Biochemist: The target is a phasin domain-containing protein from Nakamurella multipartita. What is the site like?

Structural biologist: It is mostly helical, with many hydrophobic side chains and several glutamines. The structures and outcomes are all model predictions, untested by experiment.

Biochemist: Here is the target: MGGDATTLDAQSTAWFETFCTGLQPLNALRNVDSQQGLADAMTQAGQAFQATAAQLATLPPPTFEGGSELSQTSQAAMQSFGQTFTEFGQRVLTIKDGDTAAQQQFQQDLQAAAAESPAAQIKLNPELTKAVQQIPACQTLGSS

And the starting nanobody, numbered sequentially: EVQLVESGGGLVQAGGSLRLSCVASGIISFLFFMAWYRQPPGNERDWVATIFAGYKFYADSVKGRFTVSRDNAKNTLYLQMNSLEPEDTATYYCWDVLFGIWGQGTLVTVSS

The predicted pose of the binder on its target:
Amino acid sequence: MGGDATTLDAQSTAWFETFCTGLQPLNALRNVDSQQGLADAMTQAGQAFQATAAQLATLPPPTFEGGSELSQTSQAAMQSFGQTFTEFGQRVLTIKDGDTAAQQQFQQDLQAAAAESPAAQIKLNPELTKAVQQIPACQTLGSS
Amino acid sequence: EVQLVESGGGLVQAGGSLRLSCVASGIISFLFFMAWYRQPPGNERDWVATIFAGYKFYADSVKGRFTVSRDNAKNTLYLQMNSLEPEDTATYYCWDVLFGIWGQGTLVTVSS
């Protein structure tokens, strides 16, 4: 409901820039080629998520209707992902080569933990989505 | 908002192959932690496969026949299904595990 504008105001833009920058470490997970690399990438992402949650808590929320709720939910999601990625980043190092049962249990436990995050409650209408995609930090999410 | 759209379902004879696609759009579409589920007619959704970073996991019932893959440049997740059996008949869904987003599904019917 943020209106028909193709641009966000400065307060909302700064908030999304911080939010999107905090998600950038997820890009490294797409290029992991070792168990240690996975552990390192998850731990770094977890630390970044915790730092980002703290940063968002210090920023005024997006100014559009629902922006305060978006900020609160995003902080909770970042805190949840921070805990999950840090925990599972250390846990992955305990899984021995060839132990496929332990590997399957790991991914099942990770899925269950990730599903407890409130991230599914984060909703942007299509026009807000387009406006956020104009922010450079948000354009690089999910790309190399 | 992130959206996931599955395609590639259809009618195929036993022993045949299909490739399902799941195209992601929106701000948050990393595709590094994705899963395929299927819902046979009248039943619960069953896990099929997961891709997490470069790791791939499969349910025992599909291991060796199905392959999950990701094309990051196209924001697309694939499920290659070979040696299909009538028991594979289901609506197939992709799921973004991190953000809790489901696609609307694509129907696969395997005839004997």

This is our reference until a mutant beats it. What do the binder replacements Y55F and F99Y do?

Structural biologist: Y55 in CDR2 rests on target L38, and F99 in CDR3 on target F81 and A119. Computed binding drops sharply, and no reliable pose emerges. One ring loses a hydroxyl and the other gains one; either could be responsible.

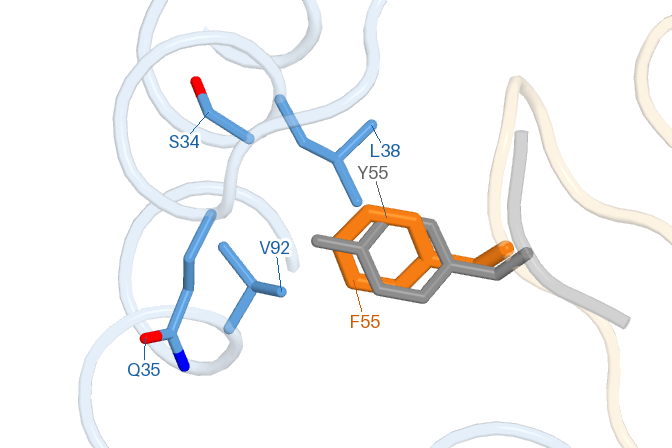
Y55F near target Q35 and L38, with the old side chain gray, the new one orange and target residues blue. Only one of the repeated predictions is pictured each time, with dashes for its possible hydrogen bonds; the discussion ignores those that don't recur across predictions.

Biochemist: What about F30L with F33I, in CDR1?

Structural biologist: F30 lies against target L26, N27, L141 and G142, and F33 against L110 and Q111. Computed binding goes far down. The placement becomes uncertain, so there are no contacts to explain why.

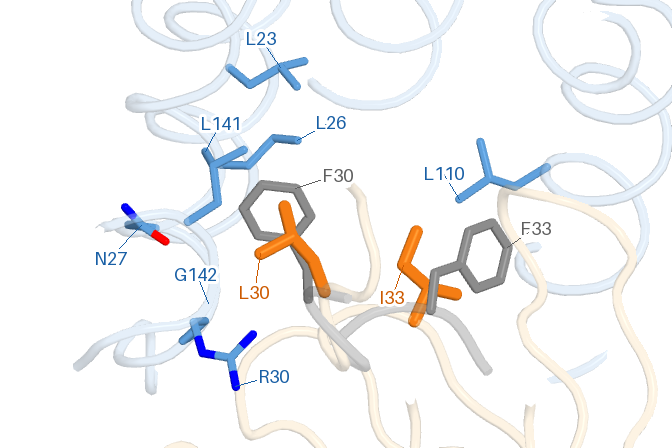
F30L and F33I with target L26, N27, L110 and L141.

Biochemist: And F30N with F57Y?

Structural biologist: F30 covers that patch around target L26, while F57 in CDR2 meets target Q103, Q104 and Q107. Computed binding goes up, making this the reference. N30 hydrogen-bonds to the target backbone at L26, and Y57 does so at Q103. Both probably offer polar partners the phenylalanines could not, though their contributions are inseparable.

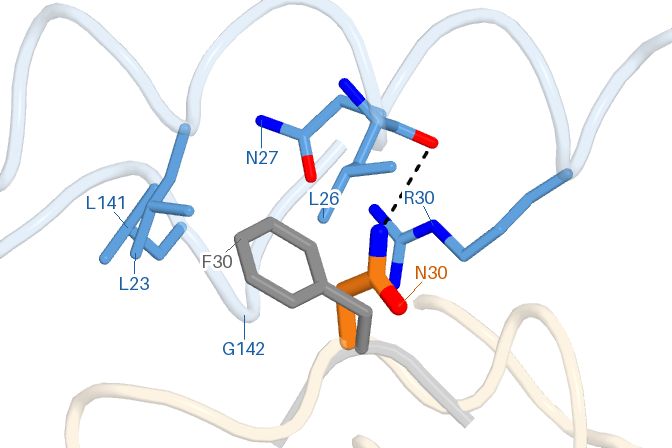
F30N beside target L26, N27 and R30.

Biochemist: How does G26N with F52S fare?

Structural biologist: G26 in CDR1 grazes target T129 and Q133; F52 in CDR2 sits among target L38, M42, F106 and L110. There is a large fall in computed binding. The pose shifts, N26 makes no lasting contact, and S52 only brushes L38. Serine is probably too small and polar for that hydrophobic cluster.

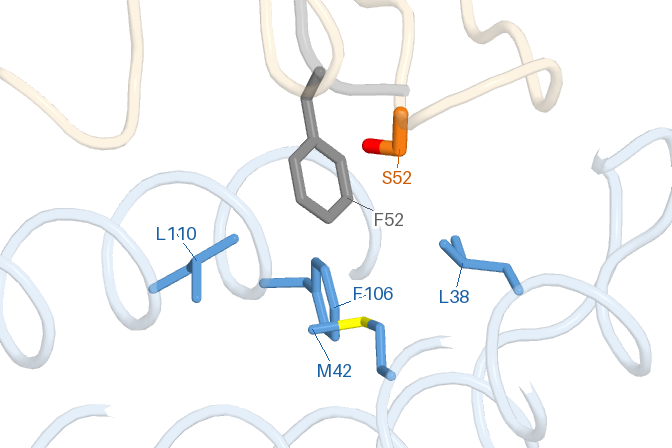
F52S among target L38, M42, F106 and L110.

Biochemist: Suppose we pair I28V with F99Y?

Structural biologist: I28 in CDR1 just reaches target I122, and F99 here contacts target L23, L26, F81 and A119. Down goes computed binding, by a wide margin. V28 finds target L23 and L141, but Y99 leaves F81 and only skims L23, A119 and A120. Its hydroxyl may suit these nonpolar surroundings poorly.

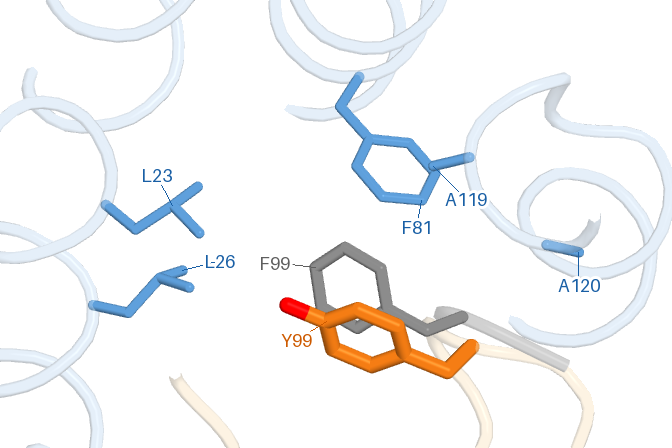
F99Y near target L23, L26, F81 and A119.

Biochemist: What happens with F32W and V97Y?

Structural biologist: F32 in CDR1 leans on target L29 and F85, and V97 in CDR3 on target Q111. Computed binding holds about level, so the reference stays. In a shifted pose, W32 moves to target R30 and G142, and Y97 hydrogen-bonds to target Q107. Binder F33 loses its hold on L110 and Q111, so gains and losses may cancel.

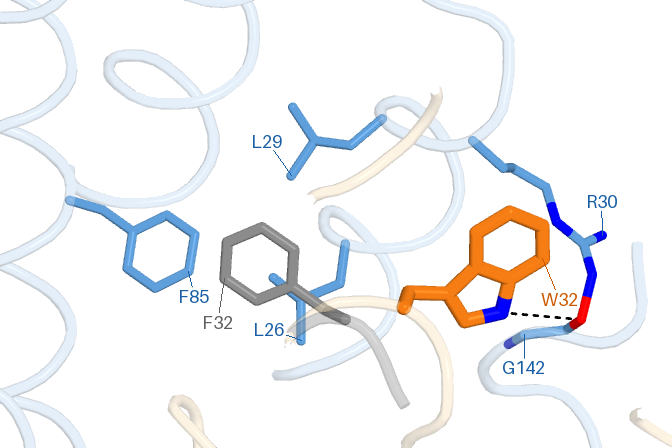
F32W with target L29, R30, F85 and G142.

Biochemist: And N30L with Y57F?

Structural biologist: The old side chains hydrogen-bond to the target backbone at L26 and Q103. Computed binding goes down. L30 still touches L26, and F57 touches Q103 and Q107, but neither can form those bonds, which suggests that at least one matters in this pose.

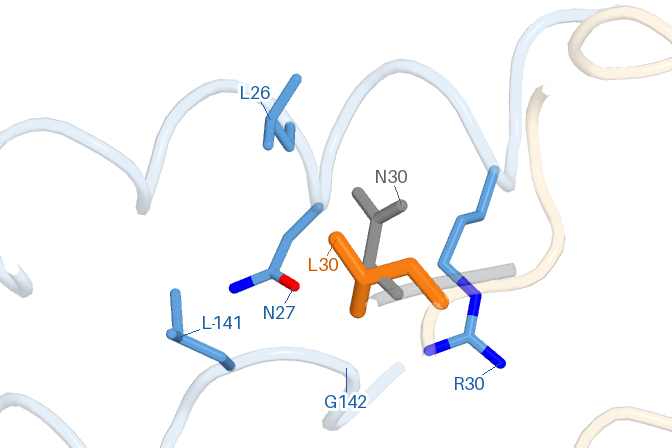
N30L beside target L26, N27 and R30.

Biochemist: What do F32Y and F99I do together?

Structural biologist: F32 contacts target L29 and F85, and F99 the patch around target F81. Computed binding falls steeply, leaving no trustworthy pose. A hydroxyl among nonpolar residues or the loss of a ring could be the cause.

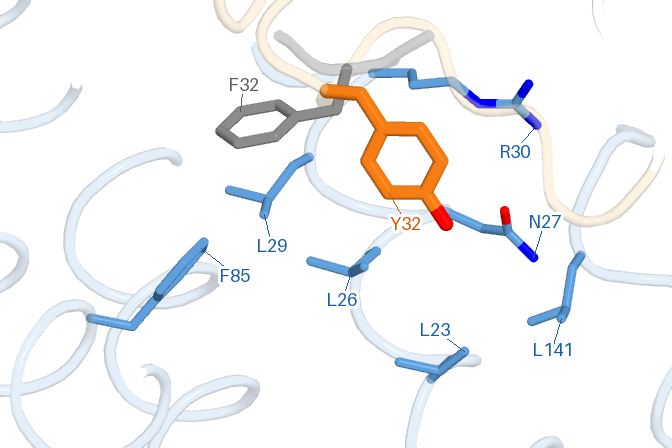
F32Y laid onto the earlier design's pose, near target L26, L29 and F85.

Biochemist: And F32Y with Y57F?

Structural biologist: F32 has those same partners, and Y57 bonds to the backbone of target Q103. Again computed binding goes far down without a dependable pose. Tyrosine at 32 is common to both drops, making it a suspect, though it never appears alone.

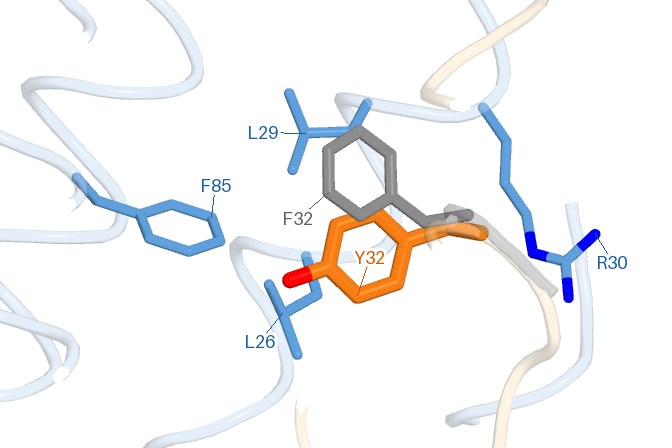
F32Y near target L26, L29, R30 and F85.

Biochemist: How about N30P, F32L and L98F?

Structural biologist: N30 bonds to target L26, F32 meets target L29 and F85, and L98 in CDR3 touches target L26, F81 and F85. The result is a large drop in computed binding. L32 and F98 keep most of those partners, but proline cannot donate the hydrogen bond, and binder F99 loses F81 and A119. Binder R70 also comes near target R30, so repulsion may contribute.

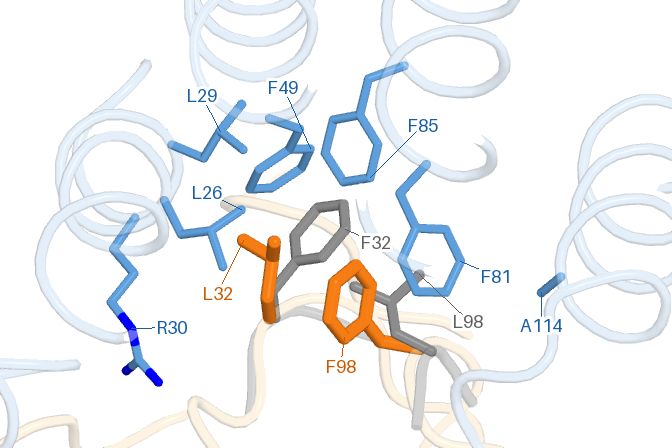
F32L and L98F with target L26, L29, F81 and F85.

Biochemist: What of N30L, F33V and V97P?

Structural biologist: N30 has its bond to target L26, F33 rests on target L110 and Q111, and V97 also meets Q111. Computed binding plunges, and the binder has no convincing placement. Leucine cannot make the asparagine's bond and proline may distort CDR3, but the cause is unresolved.

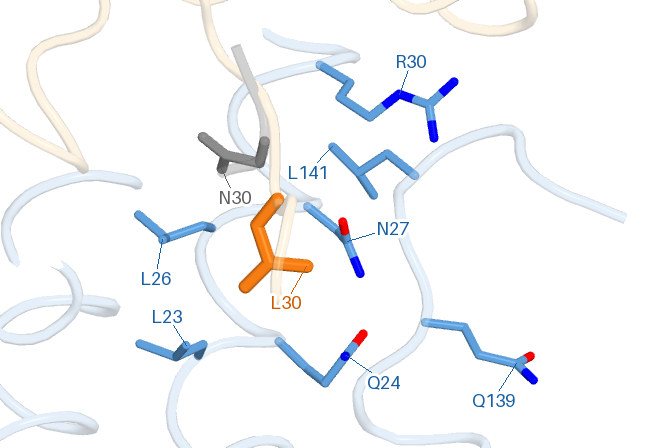
N30L near target L23, L26 and R30.

Biochemist: And Y57T, L98V and F99Q?

Structural biologist: Y57 lies along target Q103, Q104 and Q107, while L98 and F99 share target L26 and F81. Computed binding goes down heavily, with no reliable pose. Each replacement removes hydrophobic surface, which plausibly leaves too little to hold these helices.

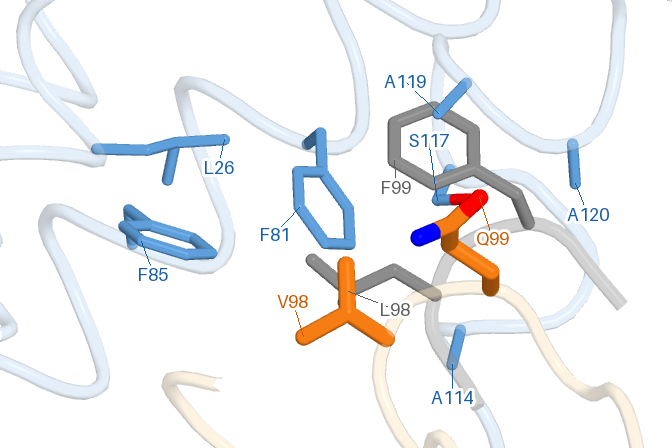
L98V and F99Q near target L26, F81, F85 and A119.

Biochemist: What does S29A with Y55L do?

Structural biologist: S29 in CDR1 grazes target G142, and Y55 rests on target L38. Up goes computed binding, and this mutant becomes the reference. A29 only brushes target L141 and G142, while L55 settles against the target loop at D33 and S34. Binder I28 regains target F19 and L23. Leucine may fit beside that loop better than a ring, though either replacement could be responsible.

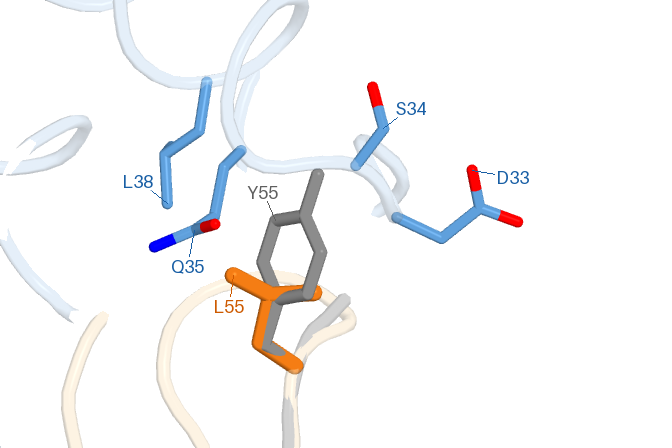
Y55L with target D33, S34, Q35 and L38, the old binder laid onto the new pose.

Biochemist: And F33I, A53G and V97A?

Structural biologist: F33 now contacts target F106, Q107 and L110, A53 in CDR2 target R30 and L38, and V97 target Q107 and Q111. Computed binding rises, so all three carry into the reference. I33 and G53 touch the target only lightly, and A97 meets L110. Binder W47 gains target Q103 and Q107, and L55 gains L38. Less bulk may let neighbors seat better. F33I also appeared in a steep drop, so its effect may depend on its company.

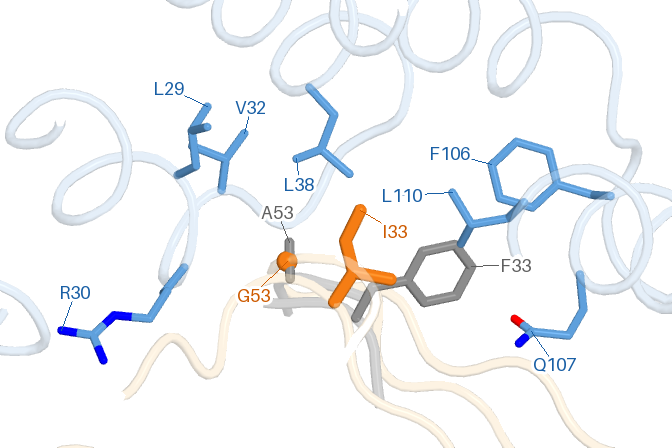
A53G and F33I with target R30, L38, F106 and L110.

Biochemist: What happens with F52N and A59I?

Structural biologist: F52 nestles among target L38, M42, V92 and F106; A59 in CDR2 skims target T100. Computed binding declines. N52 keeps only L38, I59 adds little, and binder F32 loses L38 and M42. As with serine, a small polar residue probably leaves the cluster underfilled.

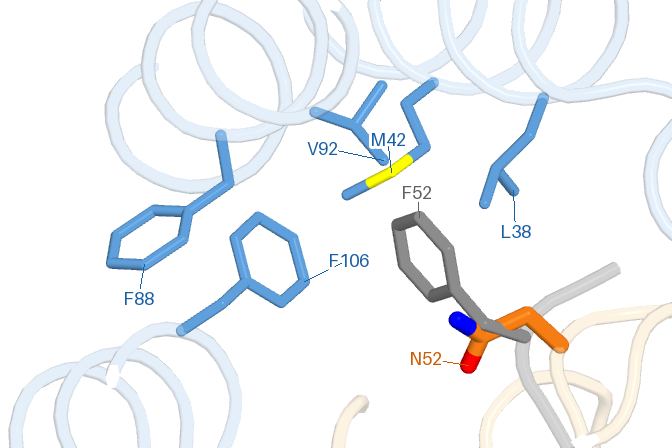
F52N among target L38, M42, V92 and F106.

Biochemist: How do G54K, L98I and G100N fare?

Structural biologist: G54 in CDR2 makes a backbone hydrogen bond with target V32. In CDR3, L98 contacts target F81 and F85, and G100 grazes target A114. Computed binding goes down. K54 keeps the bond and reaches target D33, I98 trades F81 for L26, and N100 meets target A114 and A115. The contacts give no clear explanation, though losing two glycines could strain the loops.

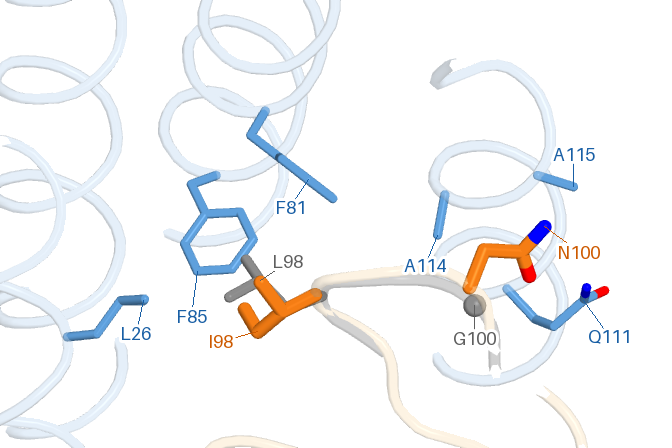
L98I and G100N with target L26, F81, F85 and A114.

Biochemist: And F32S with G54K and L98I?

Structural biologist: F32 now spans target L29, R30, L38, M42 and F85; G54 bonds to V32, and L98 meets F81 and F85. This too lowers computed binding. K54 and I98 keep their predecessors' contacts, but S32 retains only L29 and R30. Lost hydrophobic packing is a likely cause, although the other two replacements also featured in the previous decline.

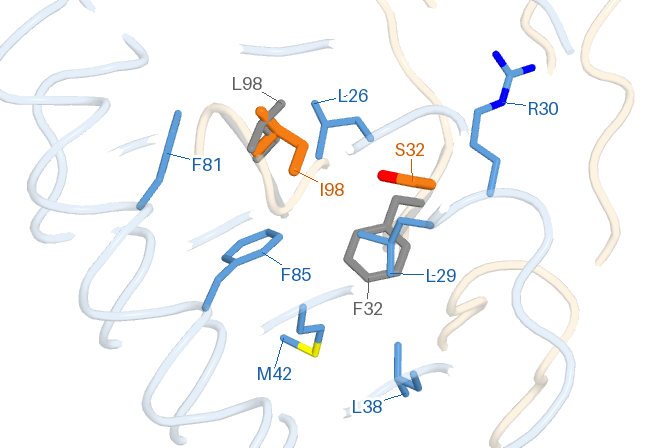
F32S and L98I with target L29, L38, M42, F81 and F85.

Biochemist: Which design comes out best overall?

Structural biologist: The reference carrying S29A, F30N, F33I, A53G, Y55L, F57Y and V97A. Its computed binding is far above that of the start, and its interface is predicted with confidence.

Its sequence is: EVQLVESGGGLVQAGGSLRLSCVASGIIANLFIMAWYRQPPGNERDWVATIFGGLKYYADSVKGRFTVSRDNAKNTLYLQMNSLEPEDTATYYCWDALFGIWGQGTLVTVSS

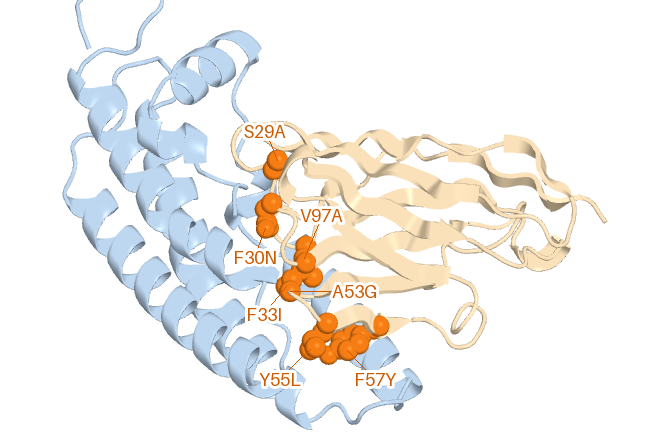
The final complex, with the target pale blue, the binder pale orange and side chains that differ from the start as orange spheres.

Biochemist: So what does this target want from a binder?

Structural biologist: The predictions favor a hydrophobic core: binder F32 and F52 against target L38, M42, F85 and F106, L98 on target F81 and F85, and F99 by target A119. Binder I27 and I28 cover further nonpolar surface, while Y37 and T50 hydrogen-bond to the target glutamines, Q107 in particular.

They also favor asparagine at binder position 30 and tyrosine at 57, although their side-chain hydrogen bonds are absent from the final model. Leucine suits 55, and reduced bulk at 33, 53 and 97 works as a set.

They argue against small polar residues at 32 or 52, tyrosine at 32, and replacing F99. Every mutant combines replacements, so each single-position preference remains an inference.